Engineer: The binder covers a surface of helices and adjoining loop residues on the phage XkdN-like tail assembly chaperone protein, TAC.

The target sequence is: MSEKNVNLIDLLLSKDRDDFLVKKEEIEIDSLSRMFNQPFIIEMRRMSLEQEAELEEYGYKLKMADKGKLEMAENNRMRKLLTLVYSVFYNGEALFKNKELISKFKVGTPTDLVLVLLTPDEIDLLYAAYDNLINNIPKEDEIKN

The starting minibinder, 70 residues long, is: SSPISEEDAERLYRVFGKYYGENAREFGRERVLGPDATPIDSYLYLKDAVDFYEEENPELKALFEEIYLN

Computed backbone of the complex, before any changes:
């Protein structure tokens, strides 16, 4: 079996259904790479449909109740933070839901952990990358820098 | 805006602080009752906490559902 010829069916069988349905992208976080003196690469994944629906449904209700805040709701800081909590993975696990890190940094929630580990500019960069991922907007080299 | 009532907020933060320490409670209070908090900020912060602690703290989840899903 070490000399097995790989064919198309074997290649397809080696992949989970999520690999075909869920968009993914690898992104290096430069500040963390410099801190650890090695590449720190996260995997960004589209959040589940349930997660998307929950974020959109409540935000929609608030927009209808308070029309003056429509733009703020779309660019809401907590929405950006939760998007990263749901979408950013490291070594196959949700990075910001790591209970050992939450305990170590003495924060109460995953969104608090995002604020500990990332700068505002990095949060905005990753959120923009997520927006590009879900909208299928082709941009060459947009994430390398 | 129409944030949750102060009474409901205090119920949530009493339960939150009971399990997660006063620093975590006071940080969460600022997100929900602070001068810049909006109803969506409050909802999303508390949803983050409920989702994260759901298996460890069913009391927090039950209270969140009573306040927001009634």
């Amino acid at each position: 079996m070490s000399e097995k010829n790989v064919n198309l069916i074997d290649l397809l069988l080696s992949k989970d259904r999520d690999d075909f349905l869920v968009k993914k992208e690898e992104i290096e976080i430069d500040s963390l790479s410099r801190m650890f003196n090695q590449p720190f690469i996260i995997e960004m994944r589209r959040m589940s449909l349930e997660q998307e629906a929950e974020l959109e449904e409540y935000g929609y209700k608030l927009k209808m109740a308070d029309k003056g805040k429509l733009e703020m709701a779309e660019n809401n800081r907590m929405r950006k933070l939760l998007t990263l909590v749901y979408s950013v993975f490291y070594n196959g696990e949700a990075l910001f839901k790591n209970k050992e890190l939450i305990s170590k940094f003495k924060v109460g929630t995953p969104t608090d952990l995002v604020l500990v580990l990332l700068t505002p500019d990095e949060i905005d960069l990753l959120y923009a990358a997520y927006d590009n991922l879900i909208n299928n907007i082709p941009k060459e080299d947009e994430i390398k820098n | 805006s129409s944030p949750i009532s102060e009474e409901d907020a205090e119920r949530l933060y009493r339960v939150f602080g009971k399990y997660y320490g006063e620093n975590a409670r006071e940080f969460g209070r600022e997100r929900v009752l602070g001068p810049d908090a909006t109803p969506i900020d409050s909802y999303l912060y508390l949803k983050d906490a409920v989702d994260f602690y759901e298996e460890e703290n069913p009391e927090l989840k039950a209270l969140f559902e009573e306040i927001y899903l009634n």

Each mutant is compared with the template, the best design so far. Where do the answers come from?

Analyst: The structures and binding outcomes are all computed predictions, not measurements. At the start, binder helix 3 makes most of the contacts, meeting the target's Y58, L62, M78 and L82 and its stretch from G108 to D112.

Engineer: What's the binding verdict on K47P?

Analyst: Unfavorable: weaker predicted binding. Binder K47 forms a salt bridge with target E54, and the mutant has no reliable placement. Proline removes the charge and probably distorts helix 3.

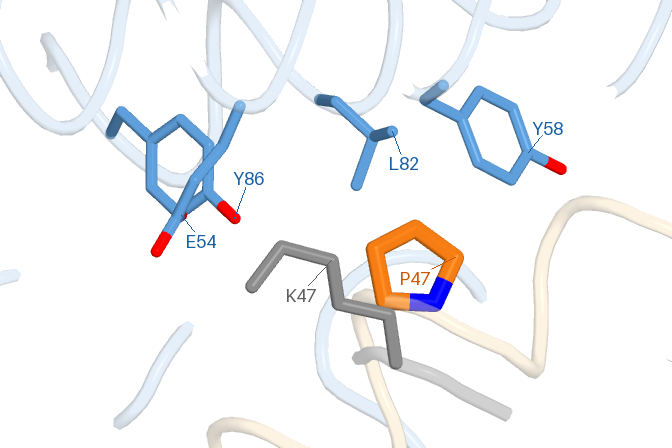
K47P near target E54, Y58, L82 and Y86, with the old side chain gray, the new one orange and target residues blue. Dashes in these pictures mark polar contacts in a single prediction; the text goes by what most predictions agree on, which may be fewer bonds.

Engineer: Would A49N+D51E disrupt binding?

Analyst: Yes, it is predicted to weaken it. On binder helix 3, A49 grazes target T109, while D51 hydrogen-bonds to target Y86 beside the like-charged E54. The mutant's placement is uncertain, and neither swap can be blamed alone.

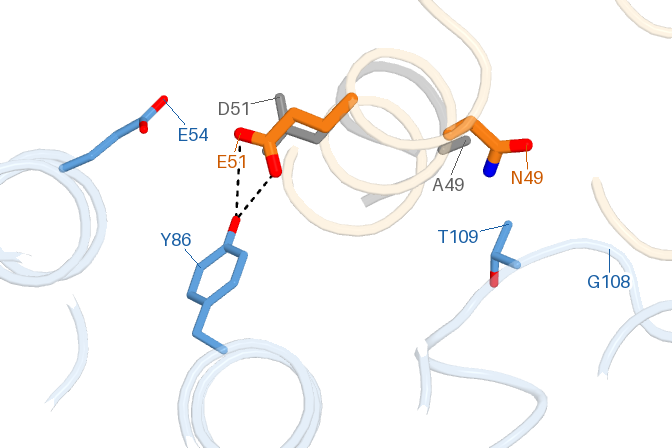
A49N+D51E with target E54, Y86, G108 and T109.

Engineer: Is A49I favorable or unfavorable?

Analyst: Unfavorable, by prediction. Alanine only brushes target T109, and with isoleucine no convincing complex forms. Both replacements at binder position 49 are larger, so space there may be tight.

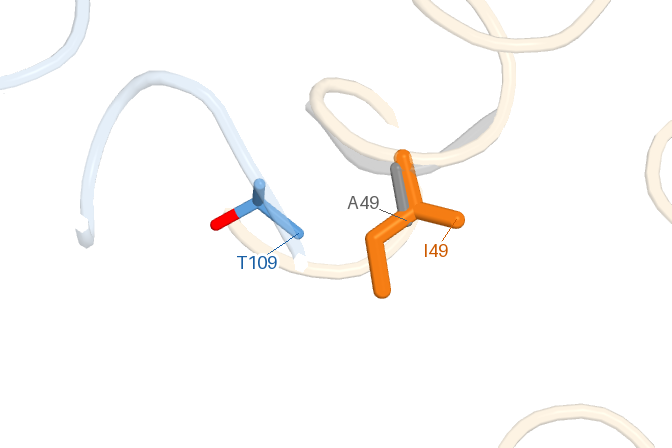
A49I overlaid on the template's pose, beside target T109.

Engineer: Is R31V+L44P+D51G better, worse or the same as the template?

Analyst: Worse in the model, with no settled pose. The swaps remove binder R31's faint contact with target M78 and L115, L44's packing against target M78, R79 and L82, and D51's bond to target Y86. Proline and glycine could also destabilize helix 3.

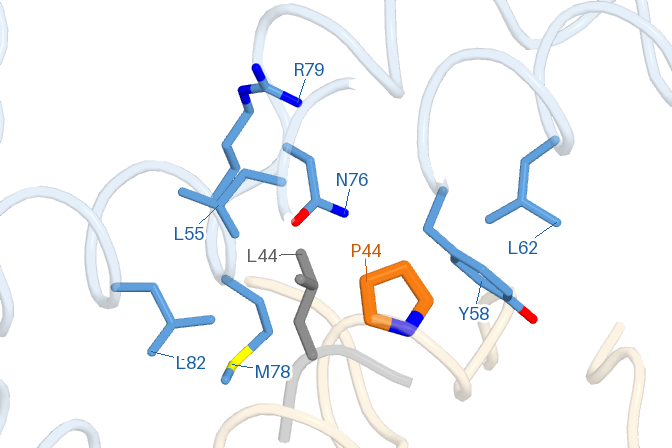
L44P overlaid on the template's pose, near target M78, R79 and L82.

Engineer: What's the verdict on P39A+Y45F?

Analyst: Unfavorable: weaker binding is expected. Binder P39 rests on target L62, and binder Y45 lies against target M78 and T109 while hydrogen-bonding to D112. The mutant cannot be placed reliably. The missing hydroxyl may matter, though P39A could contribute.

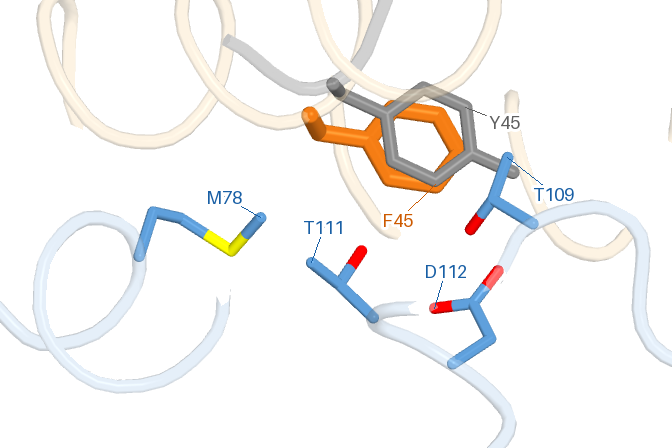
Y45F with target M78, T109, T111 and D112.

Engineer: Would S2Y disrupt binding?

Analyst: No, it enhances predicted binding and joins the template. Neither residue at this binder loop position touches the target consistently, so the contacts don't explain the gain.

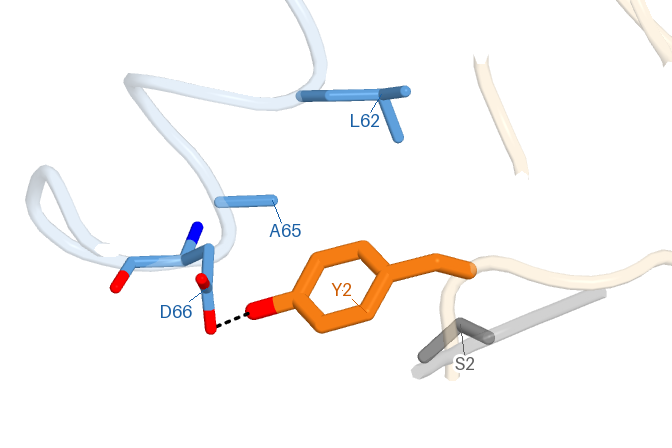
S2Y with target L62, A65 and D66.

Engineer: State whether F27I+L44I+Y53H is favorable or unfavorable.

Analyst: Favorable in the model, and all three carry forward. On binder helix 2, I27 touches target V107 and D112 more lightly than phenylalanine does. Binder I44 keeps target M78 but trades L55 and R79 for Y58, and binder H53 retains the hydrogen bond to target G108's backbone.

Elsewhere, binder N23 gains a bond to target K106's backbone and binder A24 meets target V107. The binder loses K47's packing on target E54 and the bonds from D48 and D51 to target T109 and Y86. The smaller residue 27 may let helix 2 settle closer, but no swap is isolated.

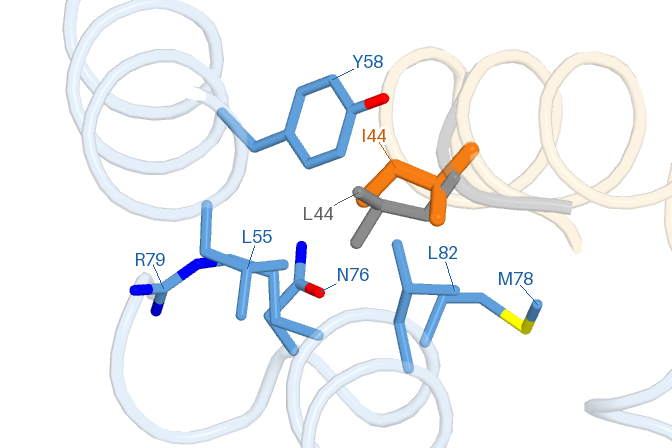
L44I among target L55, Y58, M78 and R79.

Engineer: Is Y20A+E56D better, worse or the same?

Analyst: Better, as predicted binding goes, so both enter the template. On binder helix 1, Y20 has no lasting contact, whereas alanine grazes target G108. Binder D56 keeps the salt bridge to target K99 with a shorter side chain. These small contact changes leave the cause unclear.

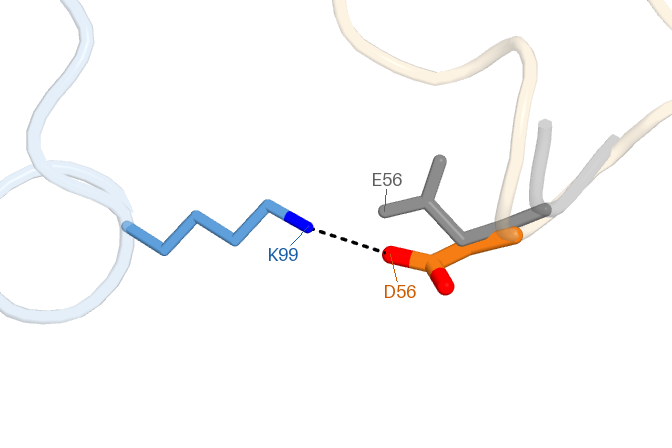
E56D beside target K99.

Engineer: What's the verdict on F16N?

Analyst: Unfavorable: weaker computed binding. Binder F16, on helix 1, lies against target G108, which asparagine scarcely reaches. Glycine leaves the backbone exposed, and a broad ring probably covers it better.

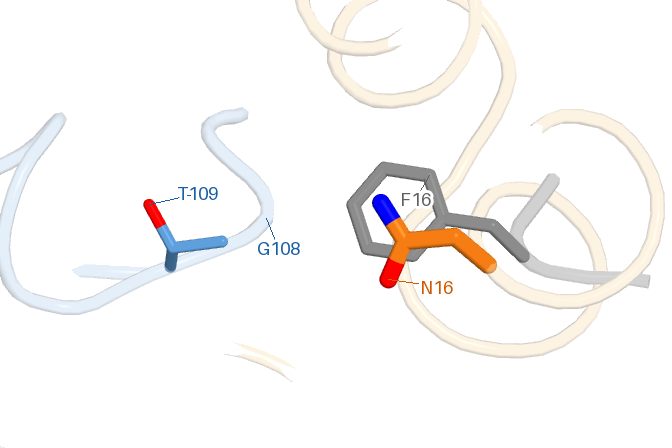
F16N with target G108 and T109.

Engineer: Would Y2F+F16E disrupt binding?

Analyst: Yes, severely, the model predicts, and no dependable pose remains. Binder Y2 has no regular contact here, while F16E replaces the ring on target G108 with a charge. Given F16N, that swap is the likelier cause.

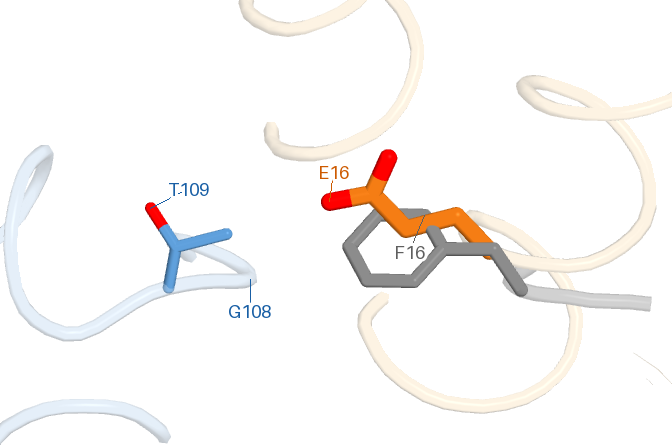
F16E with target G108 and T109.

Engineer: Is I27R+I44L favorable or unfavorable?

Analyst: Strongly unfavorable in the prediction. Binder R27 turns a light touch into a salt bridge with target D112, and L44 exchanges target Y58 for R79 and L82 while keeping M78. Binder D48 gains target L82, and binder I40 loses target K61. The new salt bridge is evidently not enough, though either swap could be responsible.

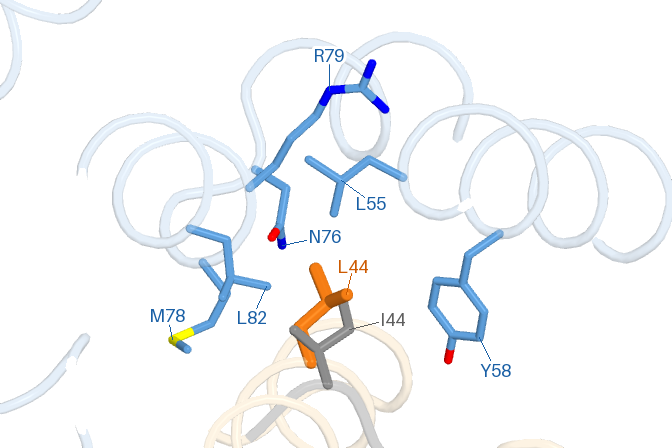
I44L among target Y58, M78, R79 and L82.

Engineer: How does I40M+Y45K compare with the template?

Analyst: It is predicted to be far worse, with no credible docking. Binder I40 sits against target K61 and L62, and Y45 against target M78, T109 and D112. Lysine could in principle pair with that aspartate, but lacks tyrosine's flat ring. Methionine's share is unknown.

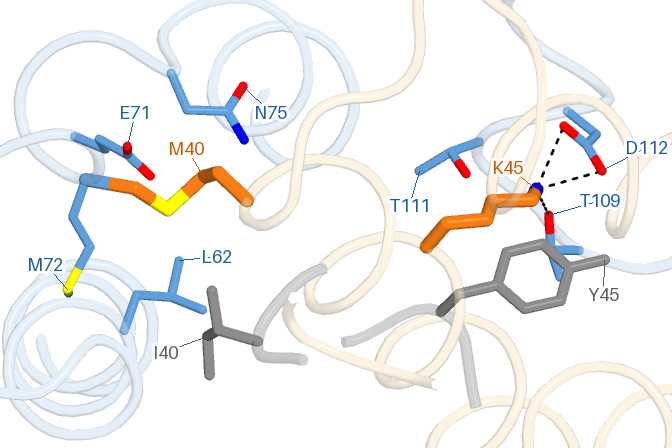
I40M+Y45K with target L62, T109 and D112.

Engineer: What's the verdict on D41N?

Analyst: Indifferent: no real predicted change, and the template stays. This helix 3 residue loses its hydrogen bond to target N76 but still touches M78, while binder I44 gains target L82. That bond appears dispensable.

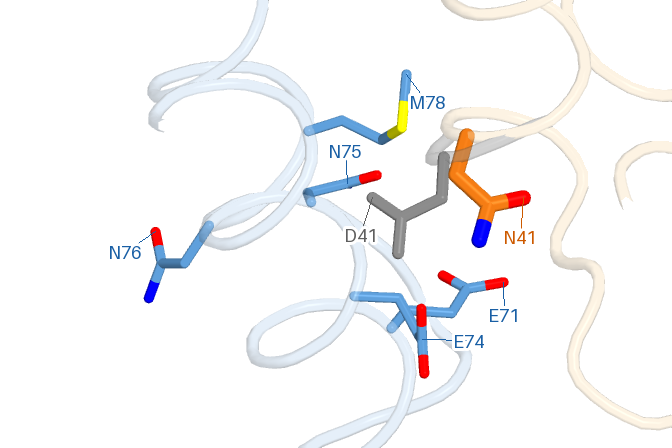
D41N near target N75, N76 and M78.

Engineer: Would I27A+K47M disrupt binding?

Analyst: Yes, modelled binding falls sharply. Binder residue 27 keeps only its faint contact with target D112, and M47 presses on target E54, which lysine only skims in this template. The binder shifts, and its N23, I40 and I44 lose their holds on target K106's backbone, K61 and Y58. Lost bulk and lost charge may both matter.

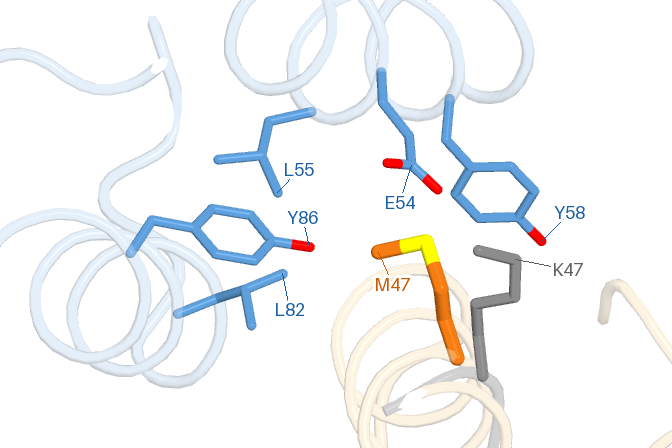
K47M near target E54, Y58 and Y86.

Engineer: State whether I44V+D48M is favorable or unfavorable.

Analyst: Strongly unfavorable, by prediction, leaving the pose unresolved. Binder D48, on helix 3, fits against target P110 and hydrogen-bonds to T111's side chain and backbone, which methionine is ill-suited to do. Valine also offers less surface to target Y58 and M78.

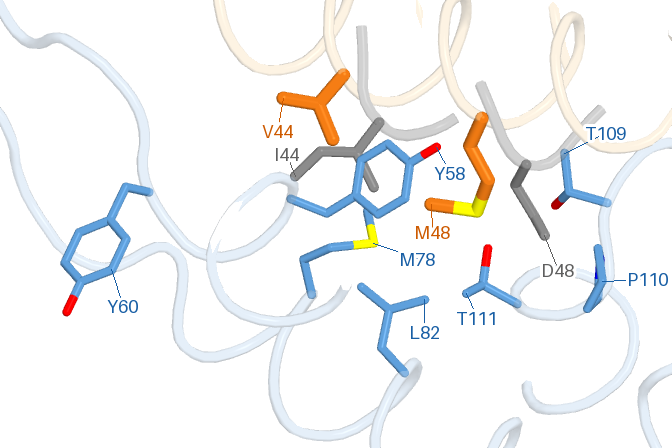
I44V+D48M with target Y58, M78, P110 and T111.

Engineer: Is Y13L+N23H better, worse or the same?

Analyst: Far better in the model, and it becomes the template. Binder position 13, on helix 1, has no persistent contact either way. Binder H23 stays against target K106 without asparagine's backbone bond, and binder Y2 now packs against and hydrogen-bonds to target K61. The benefit may be indirect and can't be assigned to one swap.

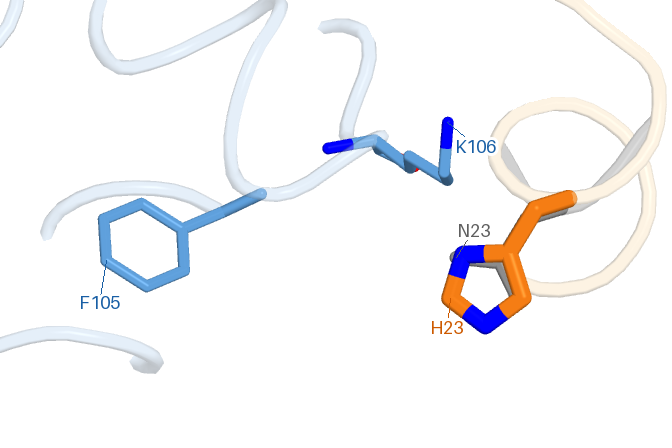
N23H beside target F105 and K106.

Engineer: What's the verdict on A24T?

Analyst: Unfavorable: weaker expected binding. On binder helix 2, alanine nestles against target V107, whereas threonine meets G108. A branched, polar side chain may fit this loop less well.

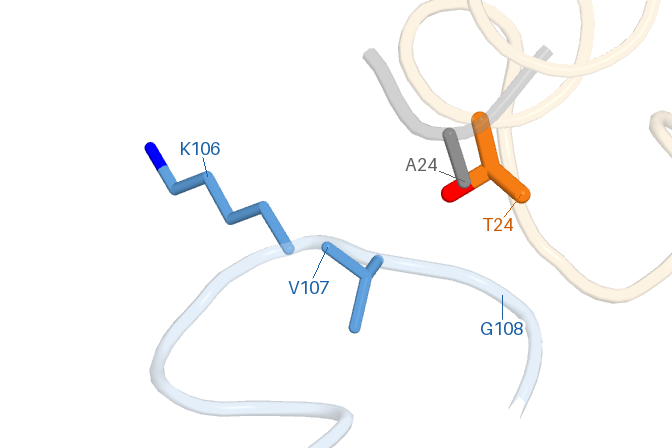
A24T with target K106, V107 and G108.

Engineer: Would A20R+I44P disrupt binding?

Analyst: Yes, predicted binding is much weaker. Binder R20 brushes target I102, S103 and V107 as well as G108, and P44 still meets target Y58 and M78. Binder D48 gains target L82, while Y2 loses its bond to target K61. Proline may strain helix 3, but arginine could contribute too.

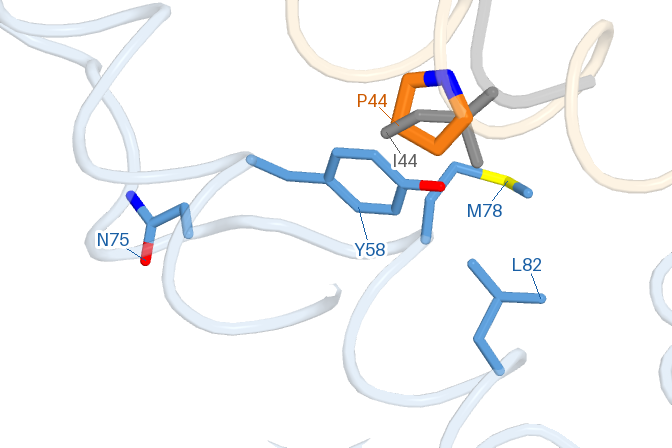
I44P with target Y58, N75, M78 and L82.

Engineer: Which design is best overall?

Analyst: The one carrying S2Y+Y13L+Y20A+N23H+F27I+L44I+Y53H+E56D. It is predicted to bind far better than the start, with a confidently modelled interface.

Its sequence is: SYPISEEDAERLLRVFGKYAGEHAREIGRERVLGPDATPIDSYIYLKDAVDFHEEDNPELKALFEEIYLN

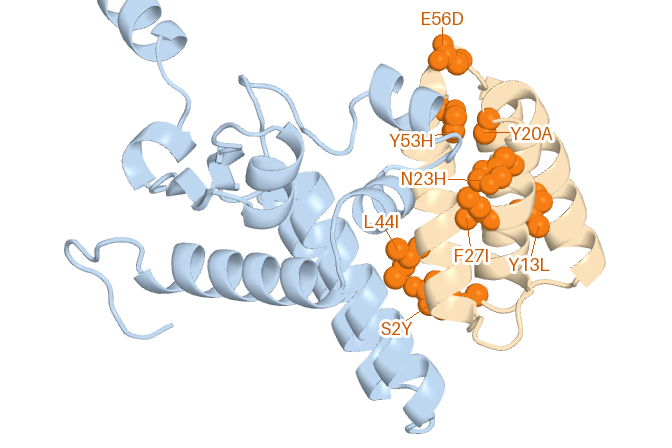
The final complex, with the target pale blue, the binder pale orange and side chains that differ from the start as orange spheres.

Engineer: What does this target want from a binder?

Analyst: The predictions favor an intact helix 3 with a hydrophobic face: I40, Y43 and I44 over target Y58, K61, L62 and M78, and F52 against target I102 and P110. Hydrogen bonds run from binder Y45 to target D112, D48 to target T111, and H53 to target G108's backbone. Binder R31, K47 and D56 supply opposite charges for target D112, E54 and K99.

Along the target's loop from K106 to T109, they favor an aromatic binder residue at 16, small ones at 20 and 24, and histidine at 23. That histidine, like A20 and I27, arrives only alongside other swaps. Binder Y2 adds a hold on target K61, and position 41 tolerates an amide.

The predictions argue against proline in helix 3, larger side chains at 24 or 49 and polar replacements for F16. Combined swaps also suggest leaving Y45 and D48 alone.